Changing a nanobody against an FMN-binding protein

The target is an FMN-binding protein from Eubacteriales.

Target sequence: MRGAYSIVKVEIKDGKIAQAEFLQYNADGTLKDENYGKESGDENYQKAQNALKSSEQYTKKLVETQNVDKVDAVSGATSSWNQFKEAAKNALAKAKK

Starting nanobody, numbered sequentially along the chain: QVQLVESGGGLVQPGGSLRLSCAASGFTISDSIMGWYRQAPGKQRELVARFIAGIMTNYADSVKGRFTISGDNAKNTVYLQMNSLKPEDTAVYYCNAELLIWRSDEEEYNYWGQGTQVTVSS

Structure prediction before any mutation:
Amino acid sequence: MRGAYSIVKVEIKDGKIAQAEFLQYNADGTLKDENYGKESGDENYQKAQNALKSSEQYTKKLVETQNVDKVDAVSGATSSWNQFKEAAKNALAKAKK
Amino acid sequence: QVQLVESGGGLVQPGGSLRLSCAASGFTISDSIMGWYRQAPGKQRELVARFIAGIMTNYADSVKGRFTISGDNAKNTVYLQMNSLKPEDTAVYYCNAELLIWRSDEEEYNYWGQGTQVTVSS
């Protein structure tokens, strides 16, 4: 397996998205956390950590908009934006069925 | 309704093998984070392995290389293949499911099976 895998967890309450969680995984199945990017040197580590923090906005935007297609990319987290949209659409499609 | 039914536990000698099964109903295993946990007497329940959304796997350090989690989507069943068993693996093993999407006014976020006893004794 190459690269990260991501999932979105969604709580539905009163027919609306009440909260969401964006889980980004390392290749070994562990969650990306404060160790993500540590082996890549200080500058790359900071970029990796900044990208993780910036990507936290996507779940808030999903709850605010109630629509995955209205969640716009955030500077510094464009790669994860694509992963978020795909994972969120997959989760929400399963809820409807 | 959501149900998890474990099977496959038993008594085995050190160095032996067992395969645990967790048959799921009421949801699809690829739409969840499936897990095996274990609890020895007097200890807290601990993670053994996860099967994440039908794709990713994760293992506790103490079982890595000896245990393998896998799934069969057609049977909606998750397995734990336990090889090179040690007395320290003796515990009740529990299947767990965390739903990726849940309607909190209608369902639980998290479900547990009843547990199956594994005893490794010389």

All structures and binding effects here are computer predictions, not measurements.

1. We begin with R103Q+S104P+D105E in the binder's CDR3. R103 touches target I12 and hydrogen-bonds to the A95 backbone, S104 bonds to target E11 and the I12 backbone, and D105 sits near the similarly charged target D14. The mutant scores far below the starting design, our incumbent, and has no reliable pose. Proline lacks both serine's hydroxyl and a backbone NH, so it may break the attachment to that target strand.

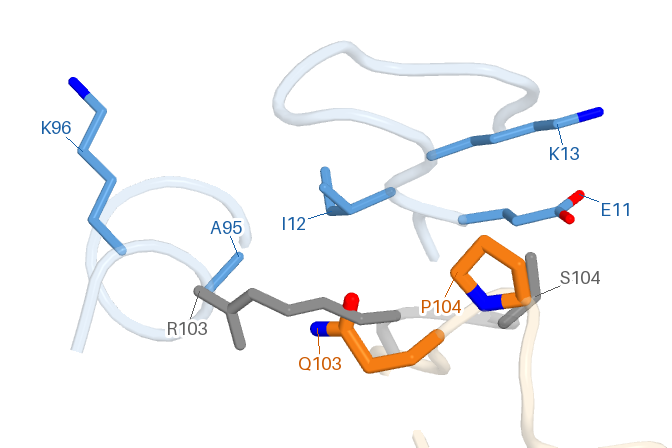
S104P and R103Q near target E11, I12 and A95, with old side chains gray, new ones orange and target residues blue. The close-ups each come from a single predicted structure, whose polar contacts are dashed; the text counts only contacts that most of the models share.

2. Next comes S30N+I33Y+L100Y+R103D. In CDR1, S30 grazes target K94 and I33 rests on target I7. L100 pairs its backbone with target V10, and R103 meets target I12 and A95. This scores far below the incumbent, with no trustworthy placement. The tyrosines may crowd the interface, though no change is isolated.

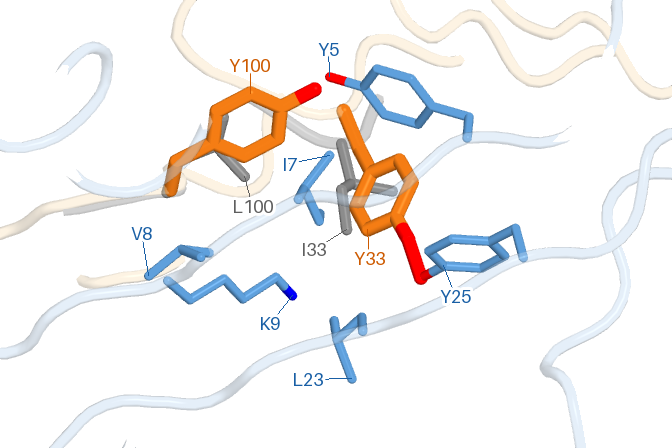
L100Y and I33Y beside target I7, V8 and K9.

3. D31E+I33M+S104L alters the binder's salt bridge to target K94, its contact with I7 and its hydrogen bond to E11. The score falls far below the incumbent's, and the pose is uncertain. Glutamate keeps the charge, but leucine has no hydroxyl to offer target E11, which is one possible cost.

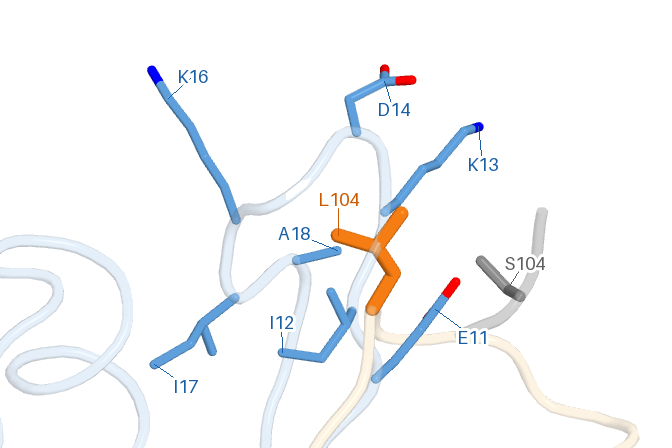
S104L, overlaid on the earlier design's pose, near target E11, I12 and K13.

4. In S30W+I33M+E98W, the old residues brush target K94, lean on I7 and form a salt bridge with K9, respectively. Scoring far below the incumbent, the mutant finds no dependable position. Trading the lysine's acidic partner for a bulky neutral ring is a plausible cause.

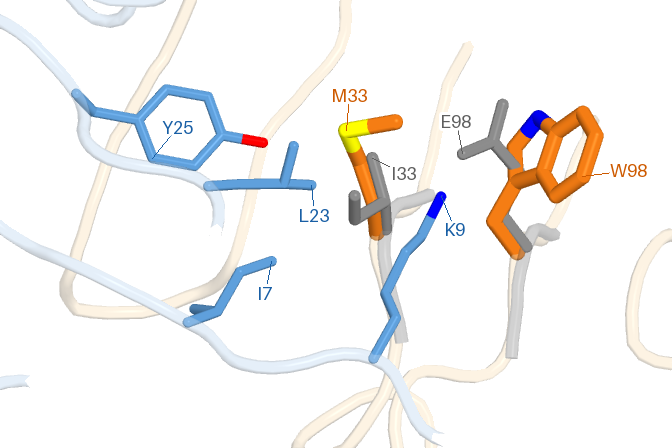
E98W and I33M, overlaid on the earlier design's pose, near target I7 and K9.

5. Now take I55Y+I101R+W102F. I55 in CDR2 touches target Y5, I101 nestles among target V10, A91 and A95, and W102 lies over target V10 and E11, pairing its backbone with V10 and I12. The result is far below the incumbent, without a credible pose. I101R looks suspect, since it brings a long, charged side chain to a nonpolar patch.

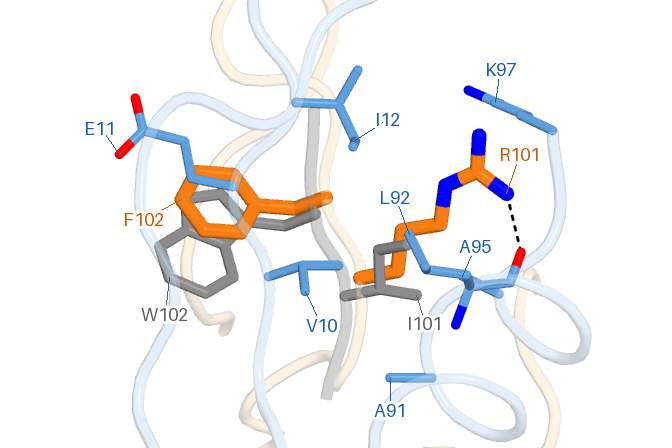
I101R and W102F among target V10, E11, A91 and A95.

6. L99K+W102R+S104G+Y109A is confined to CDR3. L99 skims target K9, Y109 hydrogen-bonds to it, and W102 and S104 hold the target's V10 to I12 stretch. The mutant scores below the incumbent. R102 keeps the backbone pairing and gains a salt bridge to target E11, and K99 still skims K9. However, G104 loses serine's bonds, A109 loses contact, and the binder shifts, giving up packing on target Y5 and I12. The new bridge apparently cannot repay those losses.

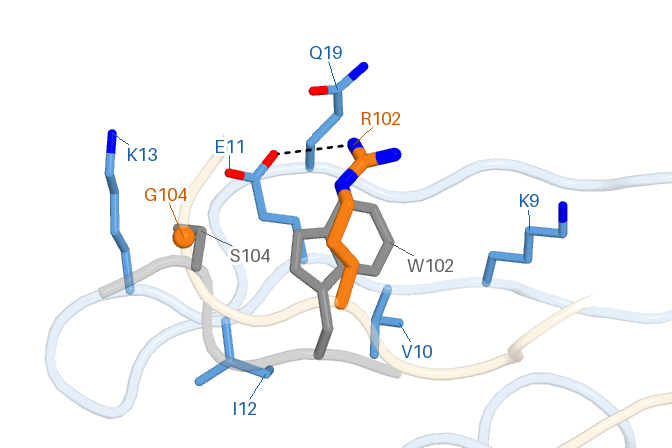
W102R and S104G by target V10, E11 and I12.

7. With D31N+L100H+S104R, we change the acid paired with target K94, the leucine backbone-bonded to V10 and the serine bonded to E11 and I12. It lands far below the incumbent, and its placement is unresolved. Asparagine cannot keep the salt bridge, and arginine may be too large at 104 despite complementing the charge of target E11.

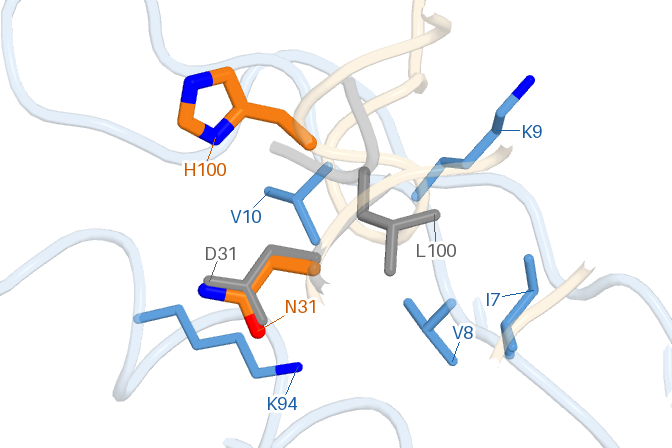
L100H and D31N, overlaid on the earlier design's pose, near target V10 and K94.

8. Consider I55E+M56F+I101V+R103Y. I55 touches target Y5, and M56 both Y5 and Y25. I101 sits against target V10, A91 and A95, and R103 against I12 and A95. This mutant scores above the incumbent and replaces it. F56 packs on target Y5, V101 on A91 and A95, and Y103 on I12 and A95, while E55 has no lasting contact. Binder I52 also gains target Y5 and I7, and N58 bonds to the target's G29 backbone. Better nonpolar packing may be responsible, though we cannot credit any single change.

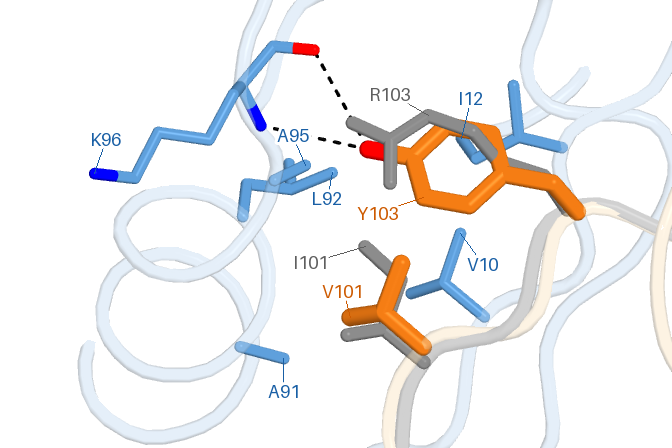
I101V and R103Y near target I12, A91 and A95.

9. In R50N+W102F+E107D, only W102 has steady target contacts, along V10, E11 and I12. The mutant comes in above the incumbent, so these changes carry forward too. F102 preserves those contacts, and N50 and D107 make none that persist. Elsewhere, binder V101 reaches target V10 and Y109 bonds to target E21, while D105 lets go of K13 and D14. The smaller ring may let CDR3 settle, and its success here suggests that other changes hurt mutant 5.

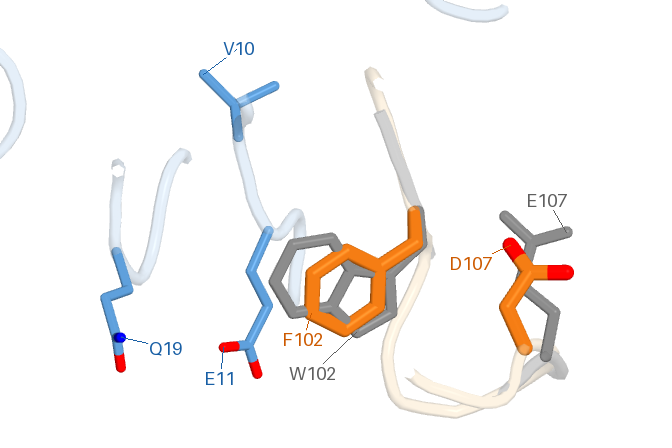
W102F and E107D with target V10, E11 and Q19.

10. We turn to S30A+I52L+Y103Q+S104I. S30 grazes target K94, and I52 covers target Y5, I7 and Y25. Y103 now packs on target I12 and K96 and bonds to the K96 backbone, while S104 holds E11 and I12. The score drops far below the incumbent's, with no convincing pose. Losing the ring at 103 and the hydroxyl at 104 could loosen CDR3.

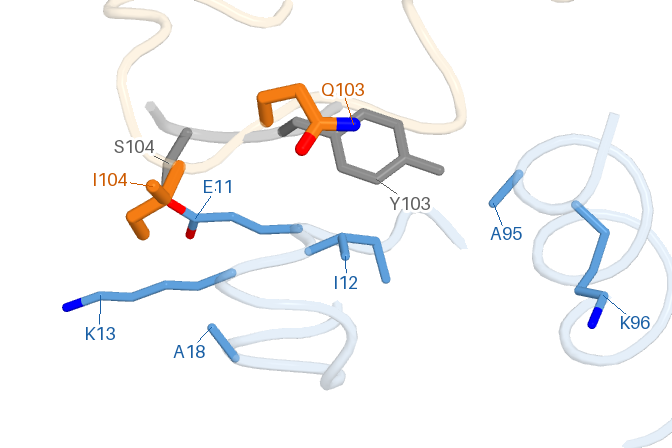
S104I and Y103Q near target E11, I12 and K96.

11. Next is S30A+I33L+F56P+S104T. S30 is at the fringe of target K94, I33 now rests on target K9, F56 on R2, Y5 and I7, and S104 bonds to E11 and I12. This one scores far below the incumbent. T104 retains the bonds and A30 the faint contact, but L33 disengages and P56 only brushes target R2 and Y5. Binder I52 and N58 lose contacts too, so the damage probably centers on CDR2, where proline cannot replace an aromatic face.

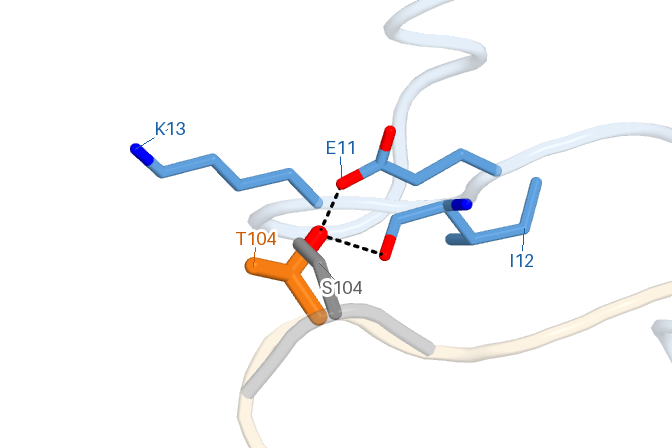
S104T beside target E11, I12 and K13.

12. A53G+N58S+Y109R changes an alanine just reaching target I7, an asparagine bonded to the target's G29 backbone and a tyrosine bonded to target K9 and E21. Scoring above the incumbent, it takes over. R109 forms salt bridges with target E11 and E21, although it lies near the positive K9. S58 keeps the G29 bond, and G53 skims target Y5 and I7. Binder E55 now hydrogen-bonds to target Y5, and F56 gains Y25. Both the charge pairing and a closer CDR2 could contribute.

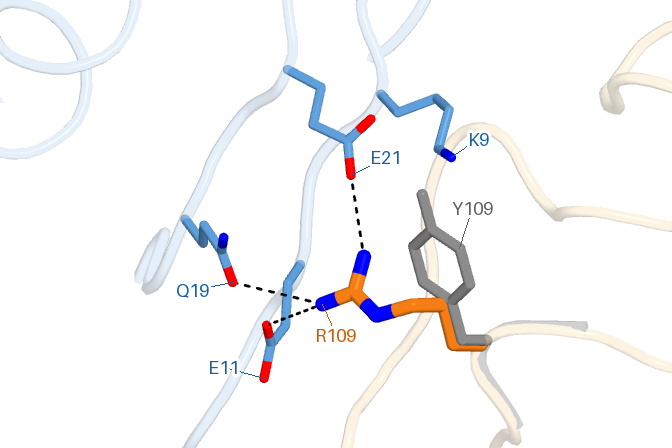
Y109R among target K9, E11 and E21.

13. In D31K+E55Y+Y103F, D31 is salt-bridged to target K94, E55 is bonded to target Y5, and Y103 meets target I12 and K96. The mutant ends up far below the incumbent, with no secure pose. A lysine facing target K94 should repel it, and phenylalanine lacks the hydroxyl that may bond to the K96 backbone.

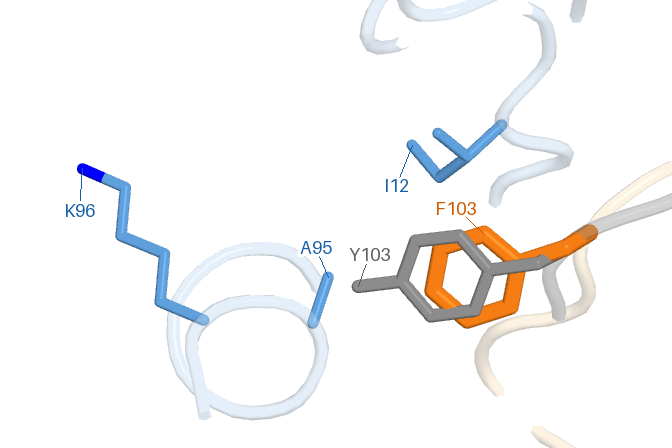
Y103F next to target I12, A95 and K96.

14. Then we have E55V+F56L+F102W. E55 bonds to target Y5, F56 spans target R2, Y5, Y25 and G29, and F102 lies on target E11. Its score is below the incumbent's. W102 adds packing on target K9 and V10, but V55 touches Y5 without a hydrogen bond and L56 misses R2. Binder T57 also loses its bonds to target R2, and I33 leaves K9. The weakened CDR2 contacts may outweigh the larger ring's reach.

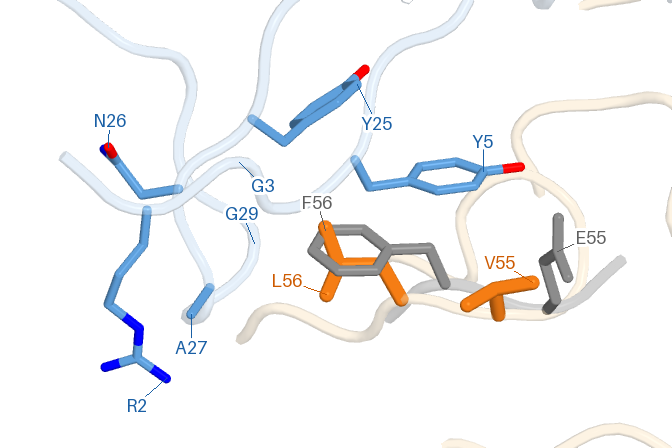
F56L and E55V near target R2, Y5, Y25 and G29.

15. For N50R+V101S+Y103R, N50 has no steady partner, V101 sits on target A91 and A95, and Y103 on target I12 and K96. Here the mutant scores below the incumbent. R50 hardly reaches target Y25, S101 keeps only A95, and R103 only I12. Binder E106 loses its salt bridge to target K96. Serine is probably too small and polar for its patch, and arginine may be unwelcome beside that lysine.

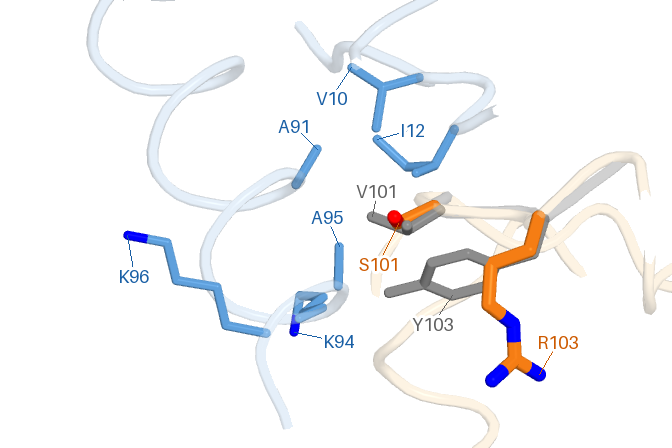
V101S and Y103R near target I12, A91, A95 and K96.

16. F56Y+S58D+L100S alters the ring spanning target R2, Y5, Y25 and G29, the serine bonded to G29, and a leucine that now packs on target I7 and K94 while backbone-paired with V10. The outcome is far below the incumbent, and the pose is doubtful. Serine at 100 would give up nonpolar packing, and aspartate cannot ordinarily donate a side-chain hydrogen bond as S58 can.

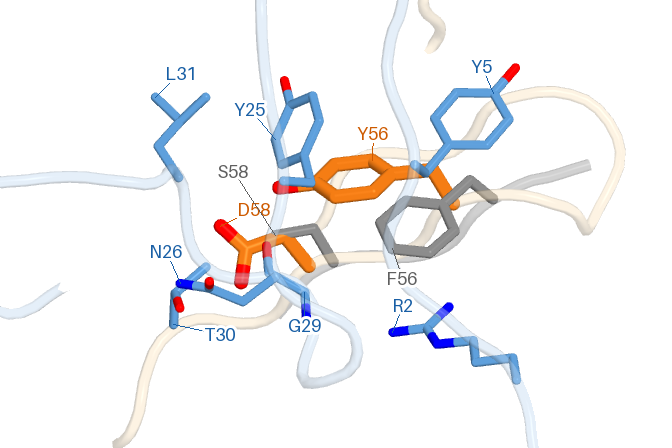
F56Y and S58D, overlaid on the earlier design's pose, near target Y5, Y25 and G29.

17. F56Y+E98Y+S104N changes that same ring, the acid paired with target K9 and the serine bonded to target E11 and I12. It scores far below the incumbent and cannot be placed reliably. Losing the K9 salt bridge may matter, as in mutant 4, but we cannot separate that from the other changes.

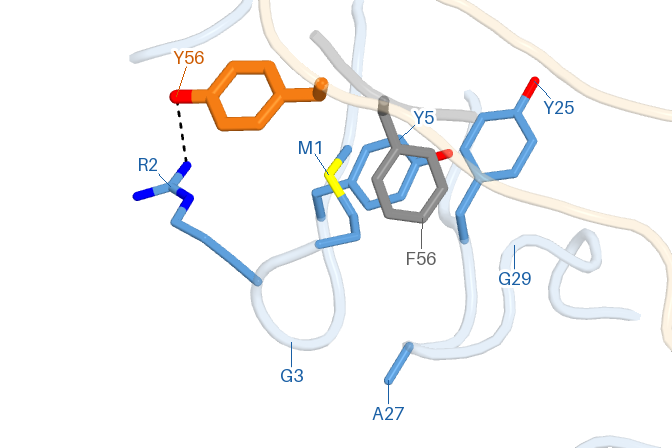
F56Y with target R2, Y5, Y25 and G29.

The best design is mutant 12, which also carries the changes of mutants 8 and 9. It scores far above the start and has a confidently predicted interface.

Final sequence: QVQLVESGGGLVQPGGSLRLSCAASGFTISDSIMGWYRQAPGKQRELVANFIGGEFTSYADSVKGRFTISGDNAKNTVYLQMNSLKPEDTAVYYCNAELLVFYSDEDERNYWGQGTQVTVSS

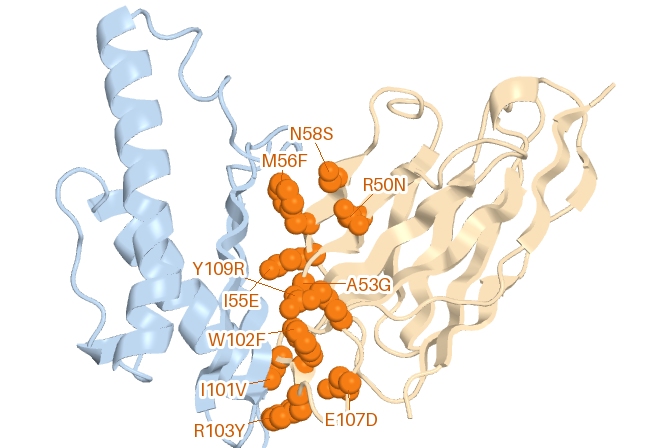
The final complex, with the target pale blue, the binder pale orange and side chains that differ from the start as orange spheres.

So what does this target want? Because changes came in groups, these preferences are inferences. The predictions favor a CDR3 whose backbone pairs with target V10 and I12 through positions 100, 102 and 104. Its side chains are leucine at 100, a compact nonpolar valine at 101 against target A91 and A95, phenylalanine at 102, tyrosine at 103 against I12 and K96, and serine at 104 for E11.

In CDR2, they favor I52 and F56 on the target's Y5 and Y25, with E55, T57 and S58 hydrogen-bonding to target Y5, R2 and G29, respectively. Charges should be complementary: binder D31, E98 and E106 face target K94, K9 and K96, and binder R109 faces E11 and E21.

The predictions argue against removing the acids at 31 and 98, replacing I33 or L100, putting polar or charged side chains at 101, introducing proline at 56, or giving up the small hydroxyl side chain at 104.